Side-chain substitutions in a nanobody against a PatA-like domain

A tyrosine on a helix stands at the edge of this site, beside strands that mix charged, polar and hydrophobic side chains. The target was a bacterial PatA-like N-terminal domain-containing protein, and the binder was a 120-residue nanobody. All structures and binding effects described here were computed, and none was measured in a laboratory.

Target sequence: MNMARSGKISSGMSGELIYINPVELFQLINSGGKSGKVDLIFHDGHATILFKEGEIIHASFADLKGKEALFALLSKRKGSFTYNTELAKKYEDLPVLGGFMGLLMEGLQRLDEEQGK

Starting nanobody: DVQLVESGGGLVQAGGSLGLSCAASGTDFSENPVGWYRQAPGKQREMVATSIDDDHTYYADSAKGRFTISRDNAKNTVYLQMNSLKPEDTAVYYCNYGDESDLEAGRHYWGQGTQVTVSS

The predicted pose of the binder on its target:
């Protein structure tokens, strides 16, 4: 939960990915059925993930979009994040990127294959 | 026609200060992420400071305590104040703007860069 500022109240949380990695963060938002915008800041770029009622409706990272952007984030362990629970009205009708568990399983399987496990 | 123009770079002695600015045209920075990156010769470009919105800023460890990002939404400009400069800060500095007004276009815009050189 962010602290209130002078004249404003915001709702969300911020933190470091060494305490809660992207997979854990996304699962927390999904299991709670939450909506909003997650900004992730890495040394090599900025990522944005939009959630609506626990489902991912947008992902971007550098020049990547969609599933490719999401999958690129799953192995990252250093960086910062800000989660704002408000989802701008212009995004409320976007279709889901895919079912959350399906996306997560596909991404983690792809990482295992790329790492030669 | 979005354009980003950085200015304020130059040559400075170690321990000195510089202020960079990045003015945008063809768009509106308000409520969109803006940031500063740098690239030294032979190295990959790295984040220096990022302002997600008016309330949330992040800094690389190498910049914390010395650099300050700020924005002036009325002037459509983002700034980087750099203090206590070190030779290791020598790089081309780029501003980056993430235009979230059209997710399908999904554009990140980069300036042409401004050279900062810190001599010992």
């Amino acid at each position: 939960m962010n602290m209130a500022r002078s004249g404003k109240i915001s709702s969300g949380m911020s933190g470091e990915l060494i305490y809660i990695n992207p997979v854990e963060l996304f699962q927390l938002i999904n299991s709670g059925g939450k909506s909003g915008k997650v900004d992730l800041i890495f040394h090599d770029g900025h990522a944005t993930i939009l959630f609506k009622e626990g489902e991912i409706i947008h992902a971007s990272f550098a020049d990547l979009k969609g599933k490719e952007a999401l999958f690129a984030l799953l192995s990252k362990r250093k960086g910062s994040f800000t989660y704002n629970t408000e989802l701008a009205k212009k995004y409320e009708d976007l279709p889901v990127l895919g079912g959350f568990m399906g996306l997560l399983m596909e991404g983690l399987q792809r990482l295992d294959e790329e790492q030669g496990k | 026609d979005v354009q980003l123009v950085e200015s304020g770079g130059g040559l400075v002695q170690a321990g000195g200060s510089l202020g960079l600015s990045c003015a945008a045209s063809g768009t509106d920075f308000s409520e969109n992420p803006v940031g500063w990156y740098r690239q030294a010769p032979g190295k990959q470009r790295e984040m220096v400071a990022t302002s997600i919105d008016d309330d949330h800023t992040y800094y690389a460890d190498s910049a914390k305590g010395r650099f300050t990002i700020s924005r002036d939404n009325a002037k459509n400009t983002v700034y980087l104040q750099m203090n206590s400069l070190k030779p290791e800060d020598t790089a081309v500095y780029y501003c980056n703007y993430g235009d979230e007004s059209d997710l399908e276009a999904g554009r990140h815009y980069w300036g042409q860069g401004t050279q900062v050189t810190v001599s010992s």

Numbering runs sequentially along each chain, without an antibody scheme. Initially, the nanobody's CDR2 lay against target Ile41 and Thr82, its CDR1 touched His46, and its CDR3 reached Lys37, His58, Lys65 and Tyr91. Every substitution was made in the nanobody, and each variant was compared with the working design, the best up to that point.

1. Changing glutamate 100 to phenylalanine lowered the predicted affinity. This CDR3 glutamate had formed a salt bridge with target Lys37, despite lying near the like-charged Asp39. The ring packed against target Thr48, His58 and Ser60, but that apparently did not repay the loss of a polar partner for the lysine.

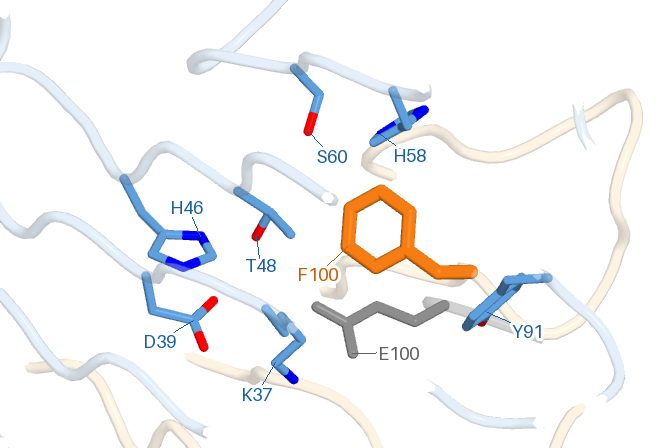
Glutamate 100 to phenylalanine near target Lys37, Thr48 and His58, with the old side chain gray, the new one orange and target residues blue. Dashes in these pictures mark polar contacts in a single prediction; the discussion ignores those that don't recur across predictions.

2. Serine 101 to phenylalanine was predicted to be severely damaging. The CDR3 serine had only grazed target Lys90, and the variant had no reliable pose. So slight a contact does not explain the loss, though a bulky hydrophobic ring may fit this position poorly.

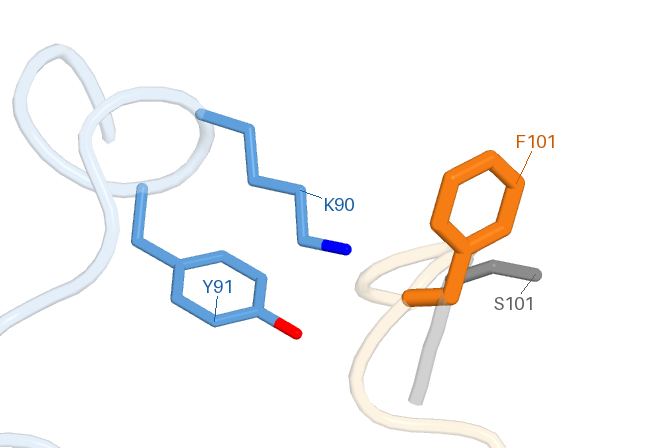
Serine 101 to phenylalanine beside target Lys90 and Tyr91.

3. Proline 33 to serine, aspartate 55 to glutamine, serine 101 to histidine and leucine 103 to tyrosine were together strongly disfavored by the calculation. The proline had packed on target His46, the aspartate had paired with Arg5, and the leucine had rested on His58 and Tyr91. No dependable pose remained to show which change mattered.

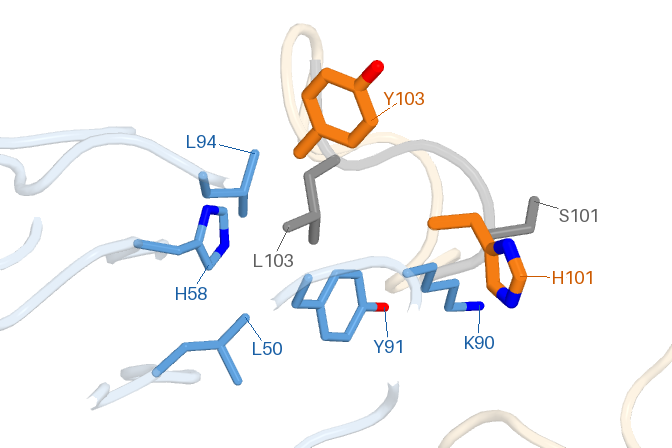
Leucine 103 to tyrosine and serine 101 to histidine, laid onto the earlier pose near target His58, Lys90 and Tyr91.

4. Combining isoleucine 52 to valine, tyrosine 58 to asparagine, alanine 105 to leucine and glycine 106 to arginine gave a much lower predicted affinity. Both CDR2 residues, Ile52 and Tyr58, had covered target Ile41, while the two CDR3 residues had merely brushed Lys65. Reduced hydrophobic cover may have contributed, but the variant could not be placed with confidence.

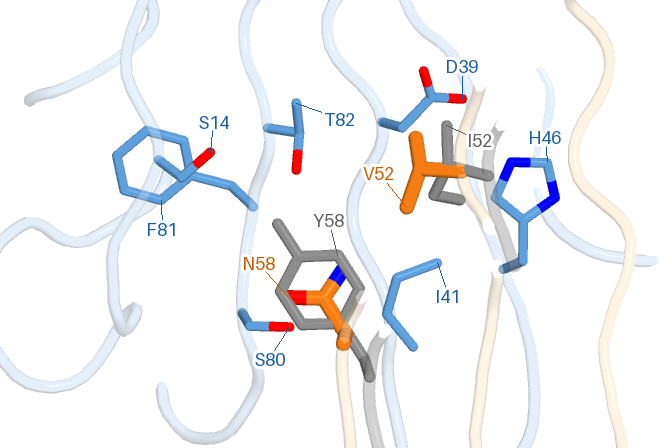
Tyrosine 58 to asparagine and isoleucine 52 to valine near target Ile41, Ser80 and Thr82.

5. Tyrosine 58 to valine, glycine 98 to isoleucine, aspartate 99 to asparagine and glycine 106 to tryptophan were jointly predicted to be highly advantageous. In CDR3, Trp106 spread over target Thr48, Leu50, His58 and Ser60, hydrogen bonding to the serine. Ile98 gained packing on target His46, while Asn99 made no lasting contact. Val58 still touched target Ile41 but gave up the tyrosine's hydrogen bonds to Thr82 and the Phe81 backbone. Burying surface that the glycines had left open plausibly outweighed that loss, although no substitution was tested alone. This became the working design.

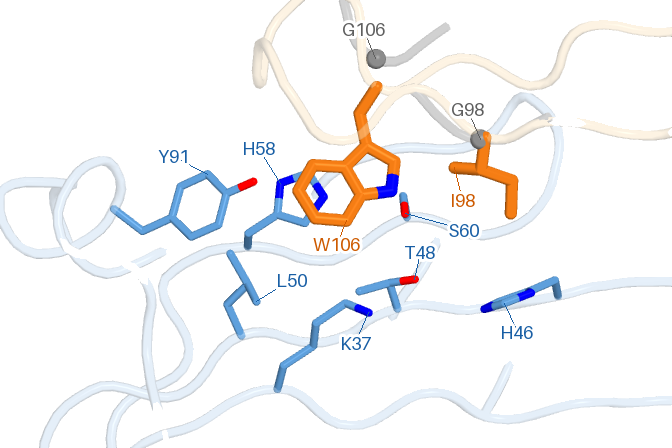
Glycine 106 to tryptophan and glycine 98 to isoleucine against target His46, Thr48, Leu50, His58 and Ser60.

6. Predicted affinity fell sharply with isoleucine 98 to valine, glutamate 100 to glycine, serine 101 to glycine and alanine 105 to histidine. The shorter valine scarcely reached target His46, the salt bridge to Lys37 vanished, and the new histidine found no steady partner. Adjacent glycines may also have made CDR3 too flexible.

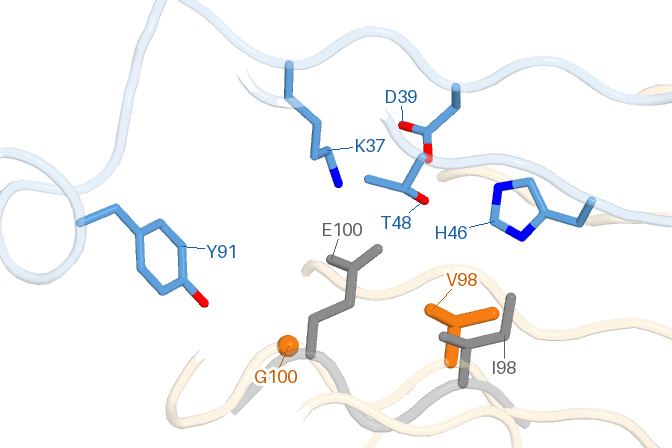
Glutamate 100 to glycine and isoleucine 98 to valine near target Lys37 and His46.

7. Leucine 103 to valine was favored by the calculation. The valine kept the packing on target His58 and Leu94, lost that on Tyr91, and gained a hydrogen bond from its backbone to Lys65. A smaller hydrophobic side chain may have let CDR3 settle more closely. The valine was carried forward.

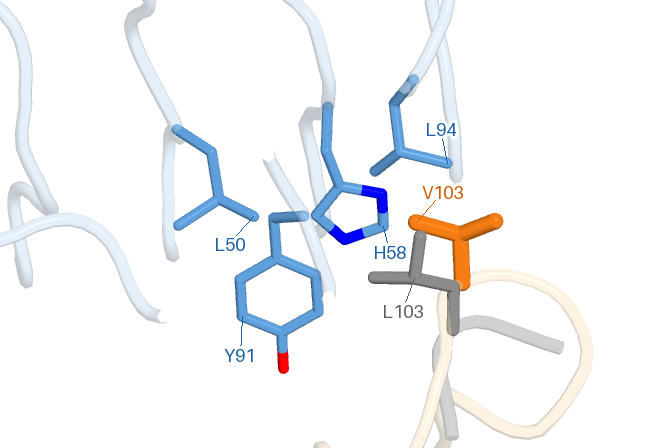
Leucine 103 to valine among target His58, Tyr91 and Leu94.

8. Valine 34 to isoleucine, histidine 56 to tyrosine, isoleucine 98 to glycine and tryptophan 106 to leucine were predicted to be very damaging as a set. The pose became uncertain. The histidine had packed on target Thr82 and the isoleucine on His46, while leucine could offer neither the tryptophan's broad face nor its side-chain hydrogen bond. Any of these changes might have contributed.

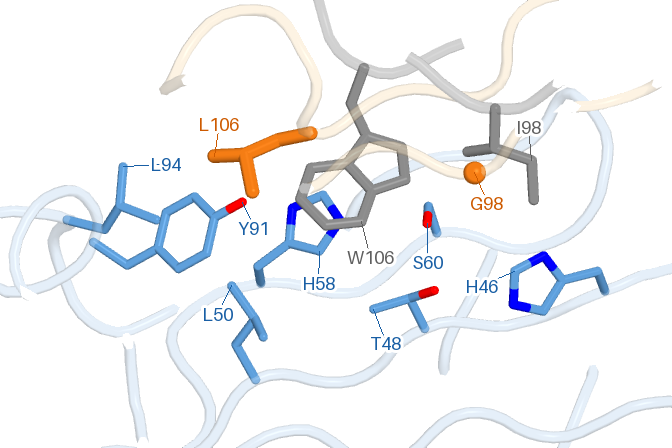
Tryptophan 106 to leucine and isoleucine 98 to glycine near target His46, Leu50 and Ser60.

9. The calculation strongly disfavored proline 33 to glutamate, aspartate 54 to asparagine, isoleucine 98 to leucine and glutamate 104 to aspartate. Both nanobody residues that packed on target His46, Pro33 and Ile98, were altered at once. That may have unsettled the interface, but there was no trustworthy pose to confirm it.

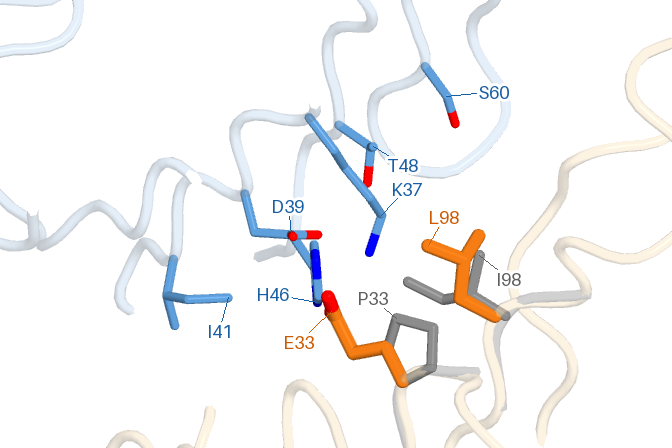
Proline 33 to glutamate and isoleucine 98 to leucine, laid onto the earlier pose near target Asp39 and His46.

10. Glutamate 100 to phenylalanine, now in a design carrying Trp106 and Val103, gave a far lower predicted affinity. The salt bridge to target Lys37 was again lost, and the ring packed only on Thr48, perhaps because the tryptophan now occupied His58 and Ser60. Nanobody Val103 also lost its contacts with target His58 and Lys65.

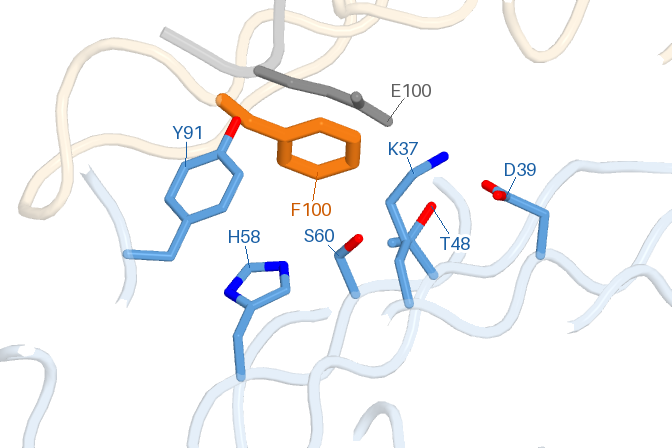
Glutamate 100 to phenylalanine near target Lys37, Thr48, His58 and Ser60.

11. Proline 33 to leucine, aspartate 55 to glutamate, serine 101 to threonine and glutamate 104 to arginine were together predicted to be heavily damaging. The CDR1 proline had lain on target His46, and Glu104 had bonded through its backbone to target Lys65. Reversing a charge near a lysine could be costly, but no convincing pose emerged.

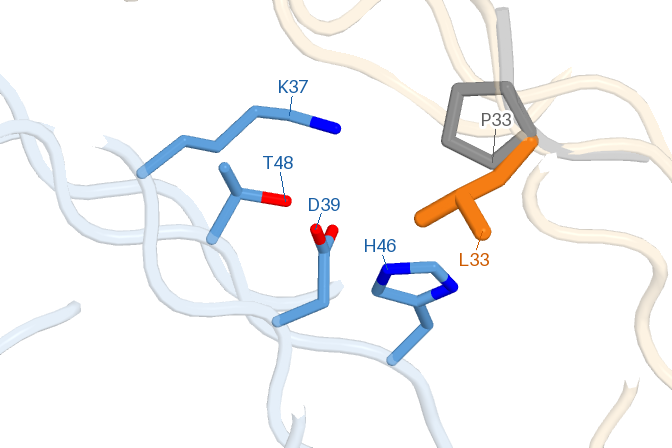
Proline 33 to leucine, laid onto the earlier pose beside target His46.

12. With isoleucine 52 to tyrosine, serine 101 to asparagine, aspartate 102 to arginine and tryptophan 106 to tyrosine, predicted affinity dropped steeply. The isoleucine had fitted against target Asp39 and Ile41, and the tryptophan across the strands around Leu50. An aromatic replacement for the tryptophan did not preserve a reliable pose in this combination.

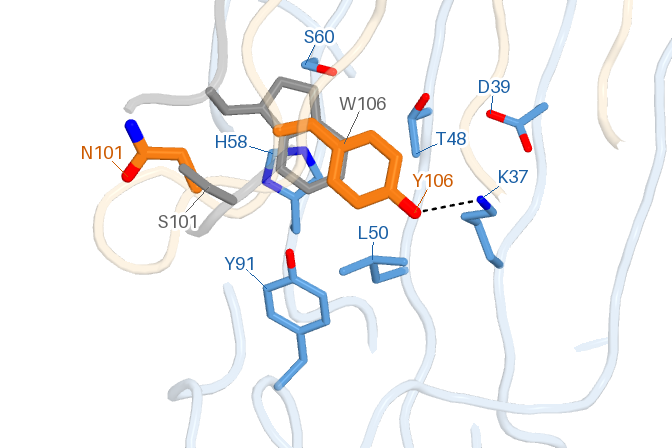
Tryptophan 106 to tyrosine and serine 101 to asparagine near target Leu50, Ser60 and Tyr91.

13. Aspartate 55 to glycine was predicted to be tolerated, with essentially no change. By this stage the CDR2 aspartate no longer paired with target Arg5 and only skimmed Lys8, so there was apparently little to lose. The working design kept the aspartate.

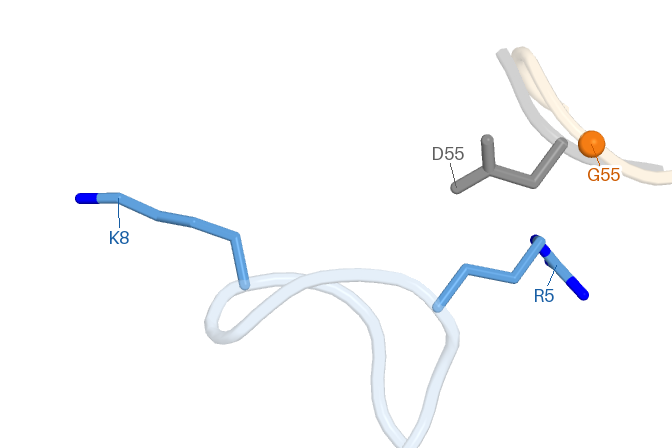
Aspartate 55 to glycine near target Arg5 and Lys8.

14. Proline 33 to tyrosine, isoleucine 98 to tyrosine, glutamate 100 to tyrosine and aspartate 102 to phenylalanine were collectively much disfavored by the calculation. The rings replaced compact packing on target His46 and the charged partner of Lys37. Crowding was a plausible cause, though the pose was too uncertain to tell.

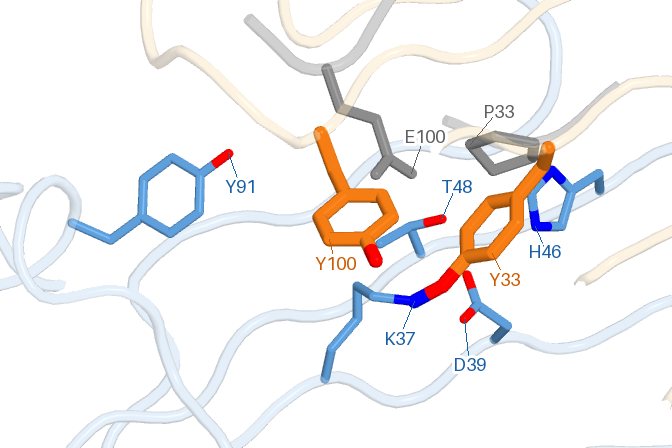
Glutamate 100 to tyrosine and proline 33 to tyrosine near target Lys37 and His46.

15. Predicted affinity was far lower after isoleucine 52 to leucine, isoleucine 98 to threonine, aspartate 102 to glutamate and glutamate 104 to threonine. The isoleucines had packed on target Ile41 and His46, respectively. Their shape and hydrophobicity may both have mattered, but without a credible pose the effects could not be separated.

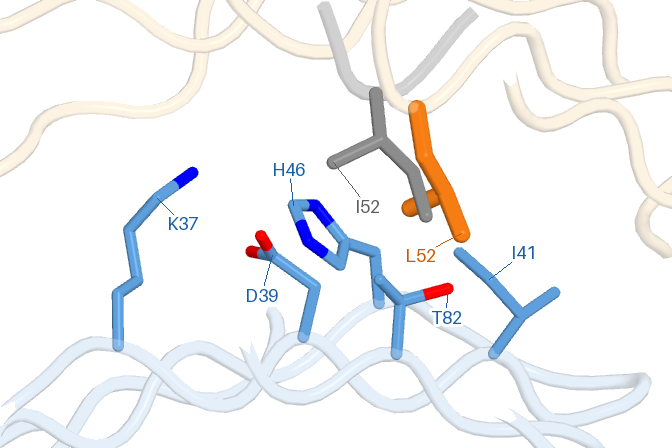
Isoleucine 52 to leucine near target Asp39 and Ile41.

16. Aspartate 54 to serine, glutamate 100 to glutamine, serine 101 to aspartate and histidine 108 to asparagine together gave a higher predicted affinity. Gln100 traded the salt bridge for hydrogen bonds to target Lys37 and Thr48, removing the like-charge pairing with Asp39. Asn108 hydrogen bonded to the backbone of target Ala62, where the histidine had only packed. Ser54 made no steady contact, and Asp101 only brushed target Lys90 and Tyr91. Better polar matching probably helped, and all four substitutions entered the working design.

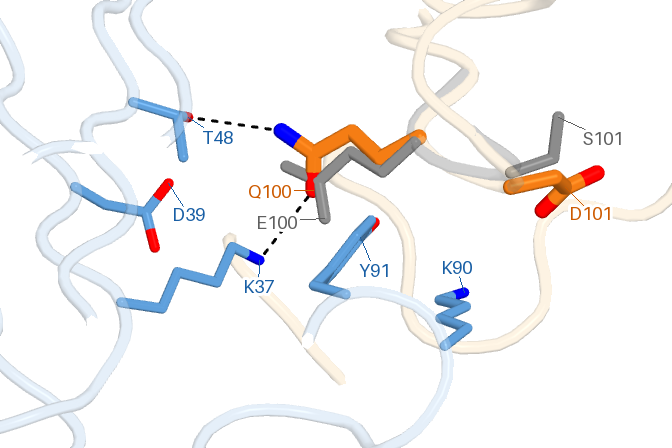
Glutamate 100 to glutamine and serine 101 to aspartate near target Lys37, Asp39, Thr48 and Lys90.

17. Histidine 56 to phenylalanine, valine 58 to phenylalanine, isoleucine 98 to alanine and glutamine 100 to glutamate were predicted to be markedly damaging. Phe58 packed widely, from target Ile41 to Thr82, but Phe56 hardly touched Thr82 and Ala98 lost His46. The glutamate restored both the Lys37 salt bridge and the nearness to Asp39. The added CDR2 packing apparently could not offset the other changes.

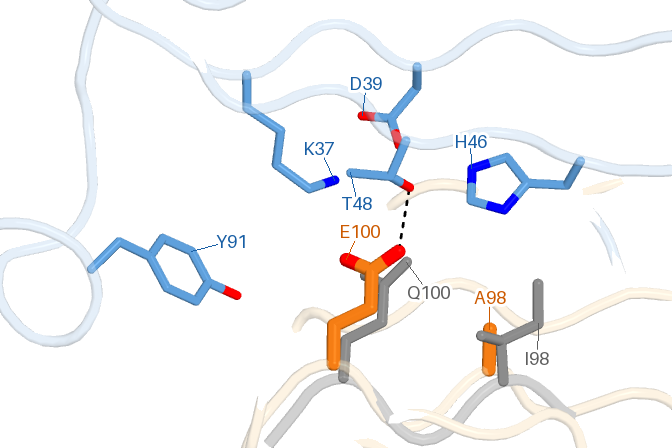
Glutamine 100 to glutamate and isoleucine 98 to alanine near target Lys37, Asp39 and His46.

The best design overall was variant 16, which also carried the substitutions of variants 5 and 7. Its modelled interface was confident, and its predicted affinity was far higher than that of the start.

Final nanobody: DVQLVESGGGLVQAGGSLGLSCAASGTDFSENPVGWYRQAPGKQREMVATSIDSDHTVYADSAKGRFTISRDNAKNTVYLQMNSLKPEDTAVYYCNYINQDDVEAWRNYWGQGTQVTVSS

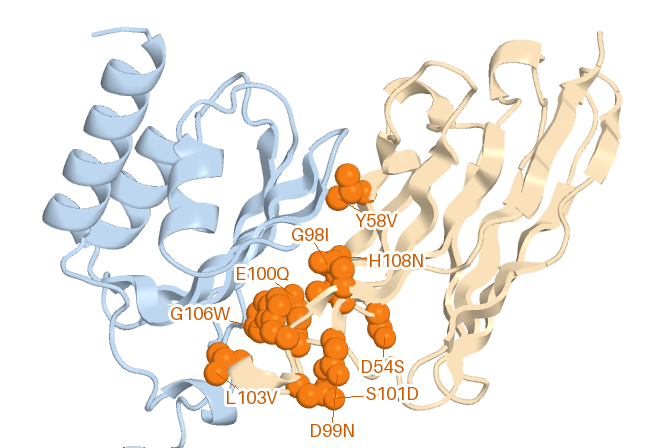
The final complex, with the target pale blue, the nanobody pale orange and side chains that differ from the start as orange spheres.

The predictions favored a broad aromatic side chain, Trp106, over target Thr48, Leu50, His58 and Ser60, with compact hydrophobic residues elsewhere. These were nanobody Ile98 and Pro33 on target His46, Ile52 and Val58 on Ile41, and Val103 on Leu94. Framework Met47 packed on target Ile41 and His43 and shared a backbone hydrogen bond with the latter. At nanobody position 100, the calculation favored a polar partner for target Lys37, perhaps best uncharged because Asp39 lies close by, while Asn108 suited the backbone of target Ala62.

The clearest thing to avoid was phenylalanine at nanobody position 100 or 101. Every variant that replaced Pro33, Ile52, Ile98 or Trp106 was also disfavored, although always alongside other substitutions. Of the single changes, only shortening the side chain at position 103 was predicted to help, and removing the one at position 55 was predicted to cost little.